The target was a DUF1284 domain-containing protein from Bacillota, possibly a single domain of it: MIVIKPHHLIDIMKLYGAGVEHFVPDESYQHDFYKVANHIIENLDTELQFTIYGDDICKPCNRFKDSRCSDPLDHIRGYHCKDTYNQALDSRLIDQLKLDQNAIYTPREFIEMLSRDRDIIFHVWLEEDSGLTEKRNRLFQEGLKKLRNVNGKMQERD

The starting design was an 85-residue minibinder: MKKYRDLTPEQREEFNKEIDELLESIKDDPEKKQRAEDLVDLARQNEGGNFPVPVLKDENGNEVEIPLGGDPKAFLKALKKVFGR

A model of the two together, with the target as the first chain:
């Protein structure tokens, strides 16, 4: 069981779309993105539970203090720390995809839900430069496409 | 830690010039060029220094950590190591 913020799954898919399929520990921040991302990429049937708070990636991070990320933000209008901005992103994802934080999901299910909502990136990332958001969407859509192909191959091996 | 958005306009222009030179040097390999462009796009999206650390291999098979959330100079050095000629 992995506890994960929805936007972290989006980040994994975006990076997969950019050709990144392997990660190593972050020695500076010591978060567990590498453990979670590598595991999800290798097992699209792993059990997930969604949160908008501290997840399995963030909790080991040395910037995670008092149950929140302490990183500042200074370039997103209306947000002064990364924790509150990420909570806004994750709340929008919960709302747009109708995610139940008490339910158990798989990455395979999340990929299919995202495939049915082609504009999701533009409904969630509202405060950033539109050119950057268009590039985020392009990489995300490429990652989604690649992971759907992996889904088909994995099912065929059963 | 200095990030892409902390660069002055002059520093950003120099960063972009080095990126353009790298991309020109690999223009005969469209897949490699696209991969480099995608990593540059990710680095420009840097929100504040805790991006994951992807690993790519250089032409000799050596693993190279790509500091997407780190110093732009360190990112350029890593990018040139993986994609440079």
């Amino acid at each position: 069981m992995i506890v994960i913020k929805p936007h972290h799954l989006i980040d994994i898919m975006k990076l997969y779309g950019a050709g990144v399929e392997h990660f190593v520990p972050d020695e500076s921040y010591q978060h567990d993105f590498y453990k979670v991302a590598n595991h999800i990429i290798e097992n699209l049937d792993t059990e997930l539970q969604f949160t908008i708070y501290g997840d399995d990636i963030c909790k080991p991070c040395n910037r995670f203090k008092d149950s929140r990320c302490s990183d500042p933000l200074d370039h997103i209008r209306g947000y002064h720390c990364k924790d509150t901005y990420n909570q806004a992103l994750d709340s929008r994802l919960i709302d747009q995809l109708k995610l139940d934080q008490n339910a158990i999901y798989t990455p395979r299910e999340f990929i299919e839900m995202l495939s049915r909502d082609r504009d999701i990136i533009f409904h969630v990332w509202l405060e950033e430069d539109s050119g950057l958001t268009e590039k985020r969407n392009r990489l995300f859509q490429e990652g989604l496409k690649k992971l759907r192909n992996v889904n088909g191959k994995m099912q065929e091996r059963d | 830690m200095k990030k892409y958005r902390d660069l002055t306009p002059e520093q950003r222009e120099e960063f972009n010039k080095e990126i353009d030179e790298l991309l020109e040097s690999i223009k005969d390999d469209p897949e490699k060029k696209q991969r480099a462009e995608d990593l540059v796009d990710l680095a420009r999206q840097n929100e504040g220094g805790n991006f994951p650390v992807p690993v790519l291999k250089d032409e000799n098979g050596n693993e190279v950590e790509i500091p997407l959330g780190g110093d732009p100079k360190a990112f350029l050095k890593a990018l040139k190591k993986v994609f440079g000629r």

At the site, the binder's second helix lay against the target's Leu15 and Leu139 and paired acidic side chains with its Lys135 and Arg138. The following loop reached target His31 and Lys82, and the first strand made backbone hydrogen bonds with target His22 and Val24. All structures and outcomes here are a model's predictions, plausible but untested by experiment. Each candidate was built on the best design so far, called the template, and compared with it.

The first candidate combined L42V and P52V. In the helix, Leu42 had touched target Lys14, Leu15 and Leu139, while Pro52 in the strand had met target Leu15, Phe23 and Phe33. The calculation favored the pair, which became the template. Val42 kept only Leu15 and Val52 only Phe33, and binder Phe51 gained target Tyr29. The compact valines may have let the loop settle better, though neither swap was tested alone.

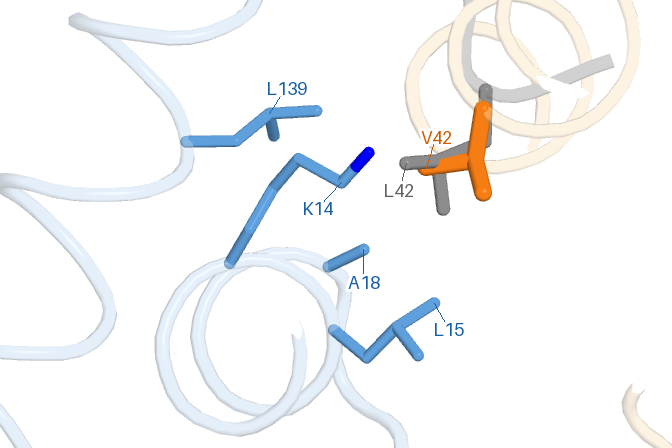
L42V beside target Lys14, Leu15 and Leu139, with the old side chain in gray, the new one in orange and target residues in blue. Each close-up shows one of several predicted models, with close polar atoms joined by dashes; the description keeps to bonds found in a majority of the models.

Q34G and D41Y changed the same helix, where Gln34 had grazed target Arg138 and Asp41 had formed salt bridges with target Lys135 and Arg138. This candidate was strongly disfavored by the calculation. It could not be placed reliably on the target. Lost charge pairing and a helix loosened by glycine were both possible causes.

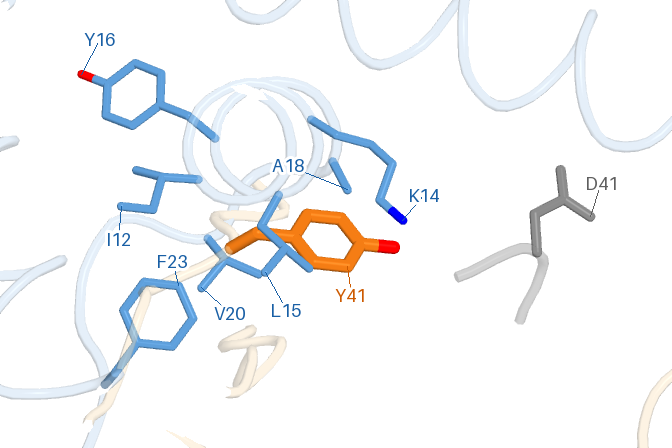
D41Y laid onto the template's pose, with target Lys14, Leu15, Ala18 and Phe23.

Next, D41Q neutralized that aspartate, while E65I replaced a second-strand glutamate resting on target Val24. The swaps were predicted to impair binding. Ile65 still met Val24 and Gln41 still lay against target Lys135, but both salt bridges were gone, suggesting that the charge at position 41 mattered.

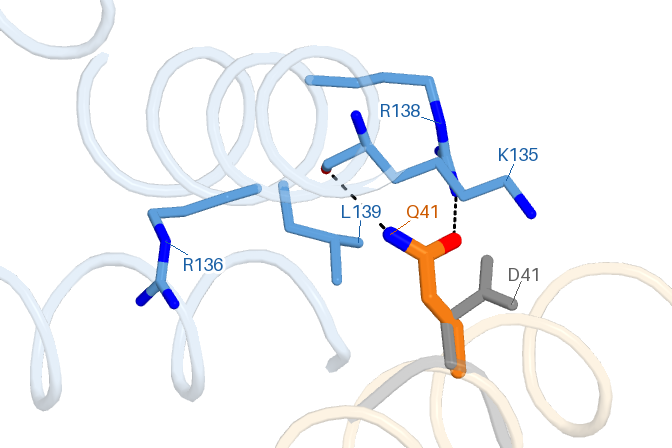
D41Q with target Lys135, Arg136, Arg138 and Leu139.

D41Q was also paired with P54Y, at a strand proline that had sat against target Val20 and Phe23. Here the complex was predicted to be greatly destabilized. Tyr54 kept both neighbors, and Gln41 again lacked the salt bridges. The steeper decline than in the previous candidate hinted that a bulky ring fitted position 54 poorly.

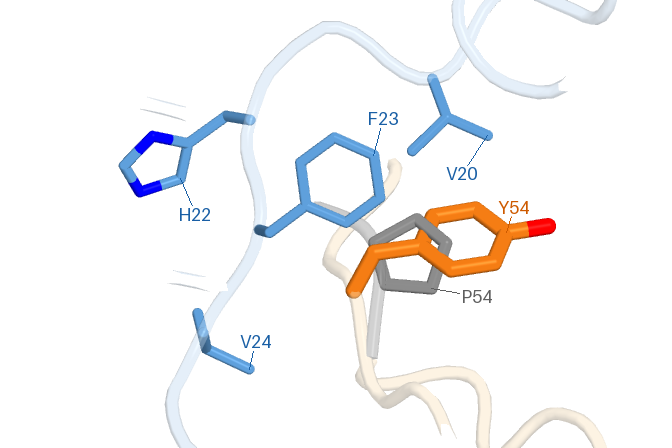
P54Y with target Val20, His22, Phe23 and Val24.

Another candidate joined P54Y to Q34W, replacing that proline and the glutamine at the edge of target Arg138. The combination was predicted to be highly damaging. No dependable bound arrangement emerged, so contacts could not explain the result.

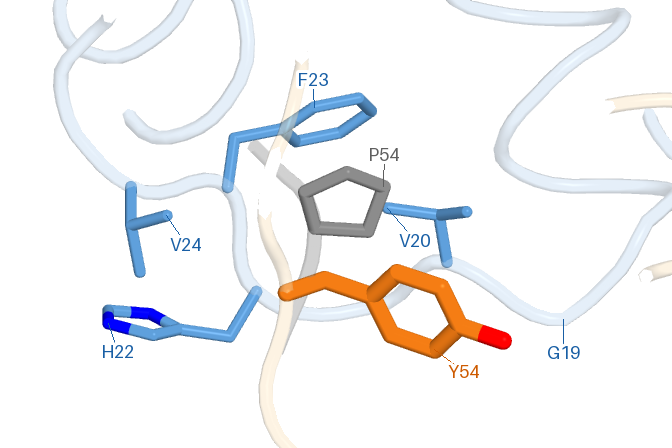
P54Y beside target Gly19, Val20, His22 and Phe23.

Q45M and G48S altered the end of the helix. Gln45 had hydrogen-bonded to target Lys14, and Gly48 had no consistent partner. Predicted to improve binding, both swaps entered the template. Met45 lay along target Lys135 and Arg136, while Ser48 brushed target Leu73, His75 and Lys82. Lysine and arginine have long hydrocarbon stems that a flexible methionine can cover, which may have contributed.

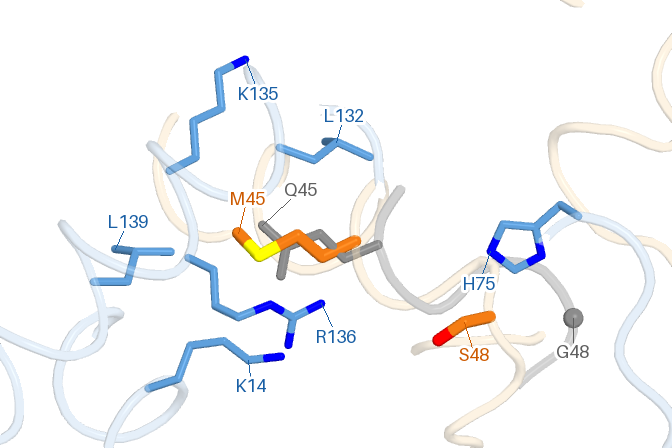
Q45M and G48S with target Lys14, His75, Lys135 and Arg136.

In the strand, V53A and P54L replaced the valine that lay on target Val24 and the proline beside target Val20 and Phe23. The calculation heavily disfavored them. Ala53 preserved the contact and backbone bond with Val24, but Leu54 reached only Val20. Leucine may have been awkward in the proline's space, and alanine offered less nonpolar surface.

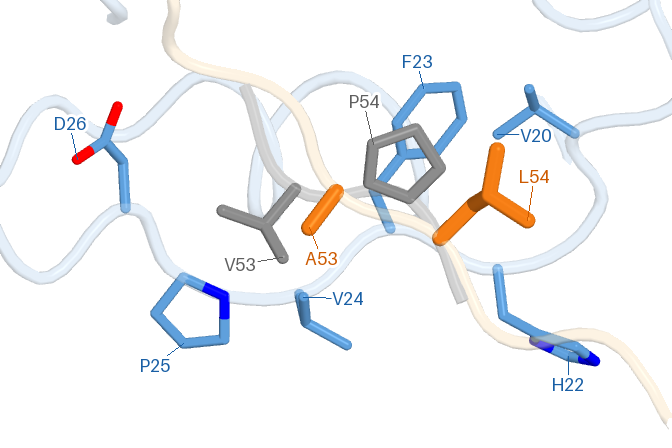
V53A and P54L with target Val20, Phe23 and Val24.

F51Y came with P54Q, at the same proline. In the loop, Phe51 had touched target Asp26 and Ser28 and made a backbone hydrogen bond with target His31. Binding was predicted to be severely impaired. Tyr51 lost Ser28, Gln54 lost target Phe23, and binder Asn50 no longer bonded to target Lys82. A longer residue at 54 may again have shifted the segment.

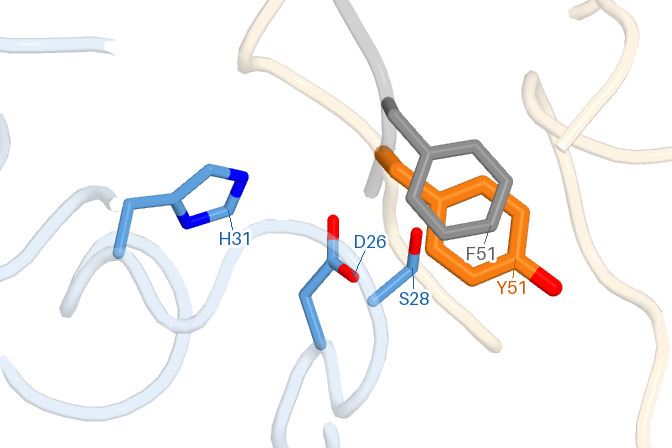
F51Y with target Asp26, Ser28 and His31.

R5A and V53E followed. Near the binder's N terminus, Arg5 had a salt bridge with target Asp74 and a hydrogen bond to target His75, while Val53 covered target Val24. These swaps were predicted to destabilize the complex substantially. Ala5 made no lasting contact, and Glu53 kept its backbone bond but gave up the packing and approached target Asp26. Losing an attraction while adding a repulsion was the likely cost.

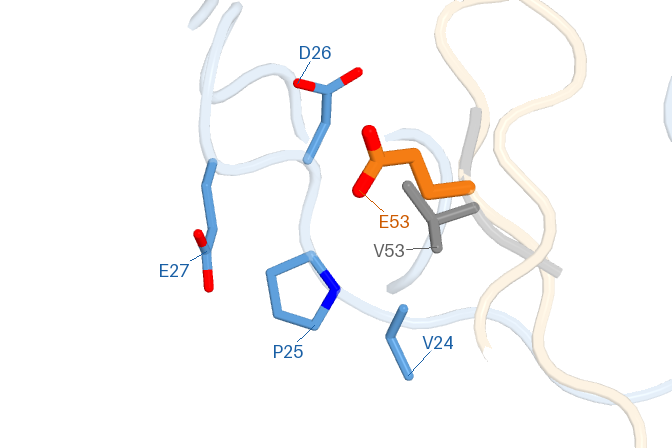
V53E with target Val24, Pro25, Asp26 and Glu27.

F51S removed the ring beside target Asp26 and Ser28, and V55Y enlarged a strand valine lying against target His22 and Val24. The candidate was strongly disfavored by the calculation. Ser51 hydrogen-bonded to Asp26 and touched target Tyr29, and Tyr55 retained the valine's contacts. Nothing there clearly explained the decline, although serine buries much less surface than phenylalanine.

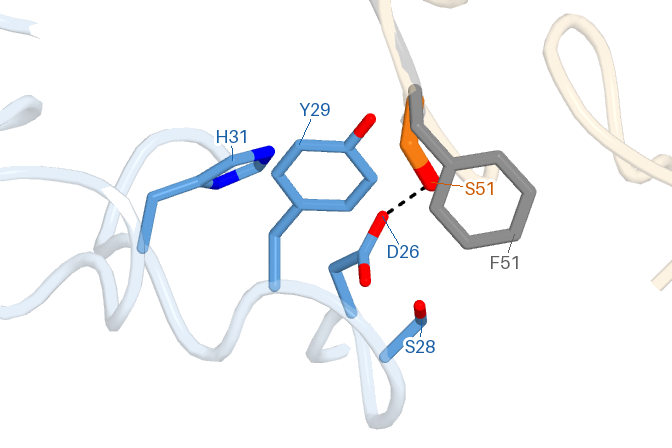
F51S with target Asp26, Ser28, Tyr29 and His31.

V52Q and E65R changed residues that had touched target Phe33 and Val24, respectively. Together they were predicted to be damaging. Gln52 reached target Leu15, Phe23 and Phe33, and Arg65 added a hydrogen bond to the backbone of target Pro25. The extra contacts probably did not repay the cost of putting a polar amide among hydrophobic side chains.

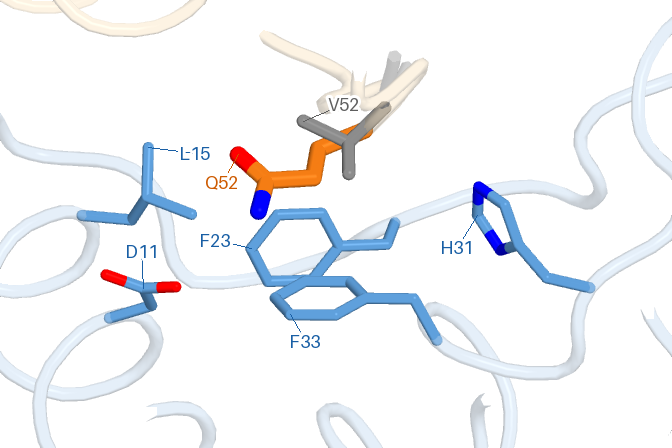
V52Q with target Leu15, Phe23 and Phe33.

N50S shortened the loop asparagine bonded to target Lys82, and V55M replaced the valine on target His22 and Val24. The pair was predicted to be tolerated, with essentially no change, and the template was retained. Ser50 only skimmed Lys82, while Met55 kept the valine's packing and backbone bond. The asparagine's hydrogen bond therefore seemed dispensable.

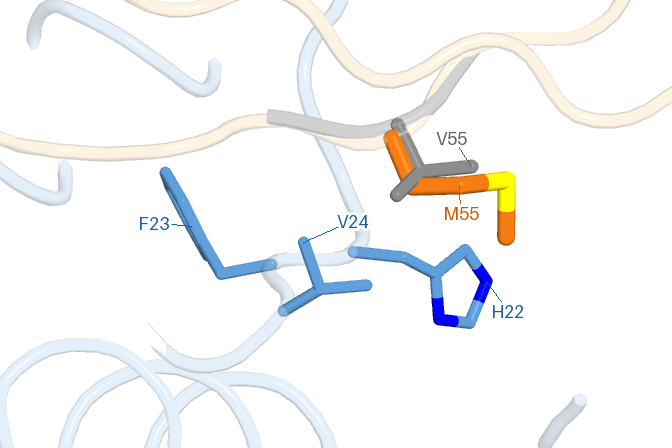
V55M with target His22, Phe23 and Val24.

Back in the helix came D38R and L39N. Asp38 had paired with target Arg138 and touched target Ala18 and Leu139, while Leu39 lightly met target Ala18 and Val20. A large loss of binding was predicted. The model found no trustworthy placement, plausibly because one arginine would now face another, though the loss of a helix-friendly leucine could also have contributed.

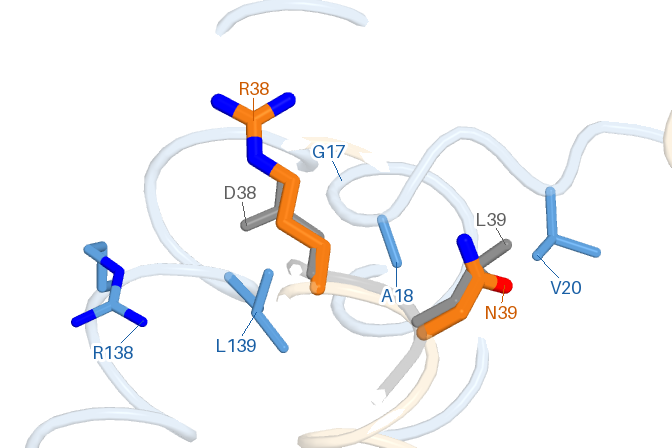
D38R and L39N with target Ala18, Val20, Arg138 and Leu139.

N50L and P54G replaced the asparagine bonded to target Lys82 and the proline against target Val20 and Phe23. They were predicted to stabilize the complex greatly, and this candidate became the template. Leu50 nestled against target His8, His31 and Phe33, whereas Gly54 made only glancing contacts. Binder Met1, Lys3 and Asn46 picked up target Tyr29, Asp71 and Lys14, respectively, although the helix lost some packing and the salt bridge from its Asp41 to target Arg138. Burying leucine among rings probably outweighed a dispensable hydrogen bond, and glycine may have given the strand room to adjust. Their contributions could not be separated.

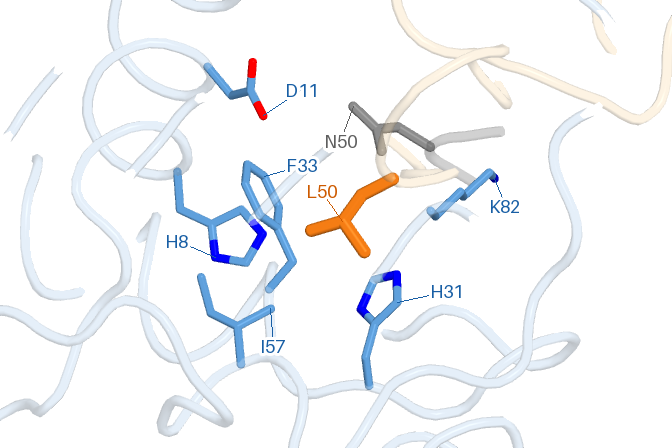
N50L with target His8, His31, Phe33 and Lys82.

K3I and R5D altered the N-terminal loop. Lys3 had paired with target Asp71, despite sitting near target Arg63, and Arg5 had paired with target Asp74. The calculation disfavored this candidate by a wide margin. Neither new residue held a contact, and binder Asn46 and Ser48 lost hydrogen bonds too. The positive charges had probably tethered this end to the target's acidic loop.

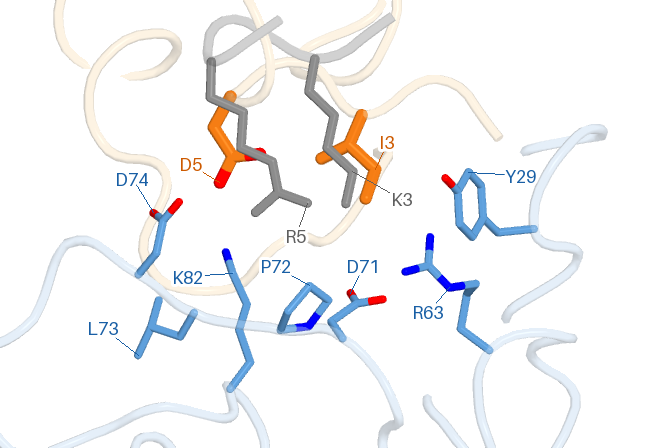
K3I and R5D with target Arg63, Asp71 and Asp74.

V52Y and V53K replaced adjacent strand valines, the first now touching target Leu15, Phe23 and Phe33 and the second target Val24. The predicted effect was very damaging. Tyr52 hydrogen-bonded to target Asp11 but lost Phe23, while Lys53 kept the Val24 contacts. Binder Met1, Asn46 and Ser48 also lost interactions, suggesting that the larger residues had displaced the binder.

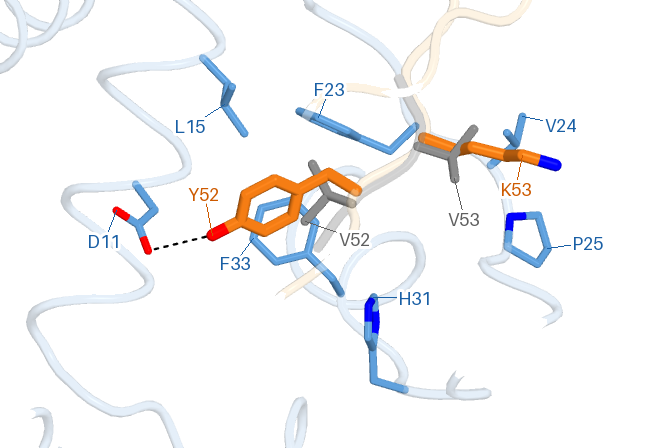
V52Y and V53K with target Asp11, Leu15, Phe23, Val24 and Phe33.

G49Q changed a loop glycine with a backbone hydrogen bond to target Lys82, and V52E changed the valine in that same hydrophobic cluster. The swaps were predicted to impair binding sharply. Gln49 preserved the bond, but Glu52 lost target Phe23 and sat close to target Asp11. Partly burying an acid beside another acid was the likeliest problem.

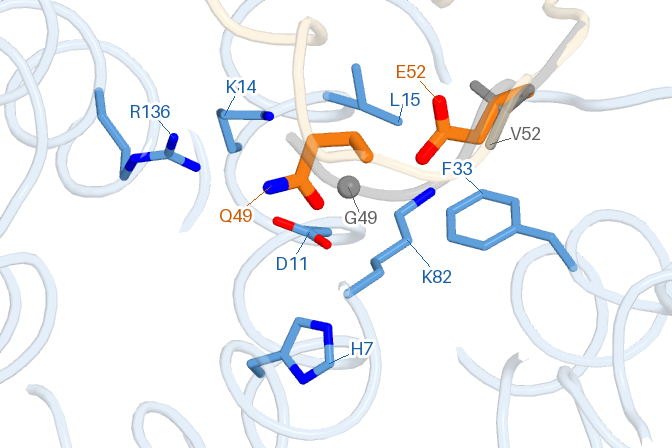
V52E and G49Q with target Asp11, Leu15, Phe33 and Lys82.

The best design overall carried L42V, Q45M, G48S, N50L, P52V and P54G. The calculation strongly favored it over the start, and its interface was modelled with confidence.

Its sequence was: MKKYRDLTPEQREEFNKEIDELLESIKDDPEKKQRAEDLVDVARMNESGLFVVGVLKDENGNEVEIPLGGDPKAFLKALKKVFGR

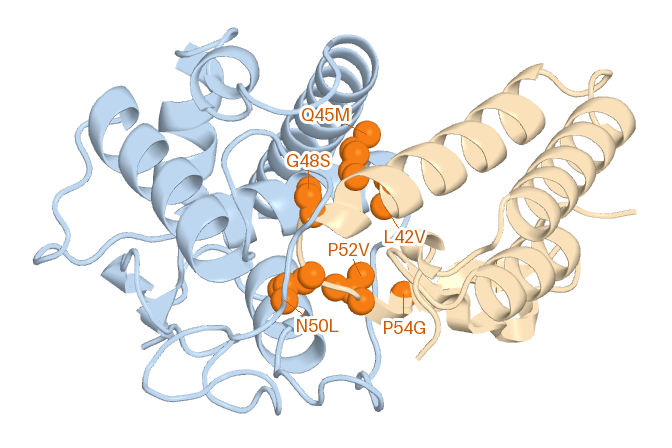
The final complex, with the target in pale blue, the binder in pale orange and side chains that differ from the start as orange spheres.

For this target, the predictions favored a hydrophobic center on the binder's loop and first strand: Leu50 against target His8, His31 and Phe33, Phe51 beside target Asp26 and Tyr29, and a compact Val52 among target Leu15, Phe23 and Phe33. Binder Val53 and Val55 supplied nonpolar packing and backbone pairing with target Val24 and His22, with methionine tolerated at 55. Position 54 fared best as glycine or proline. On the helix, the favored design laid Met45 along the target's lysine and arginine stems and bonded Asn46 and Ser48 to target Lys14 and Glu128.

Around that center, the predictions favored complementary charges, with acids at binder positions 38 and 41 facing target Arg138 and Lys135, and bases at 3 and 5 facing target Asp71 and Asp74. They disfavored candidates that removed or reversed those charges, enlarged position 54, put a polar or bulky residue at 52, or brought an acid close to target Asp11 or Asp26. Because the swaps always came in pairs, each single-position preference remained an inference, best supported at 41, 52 and 54, where several candidates agreed.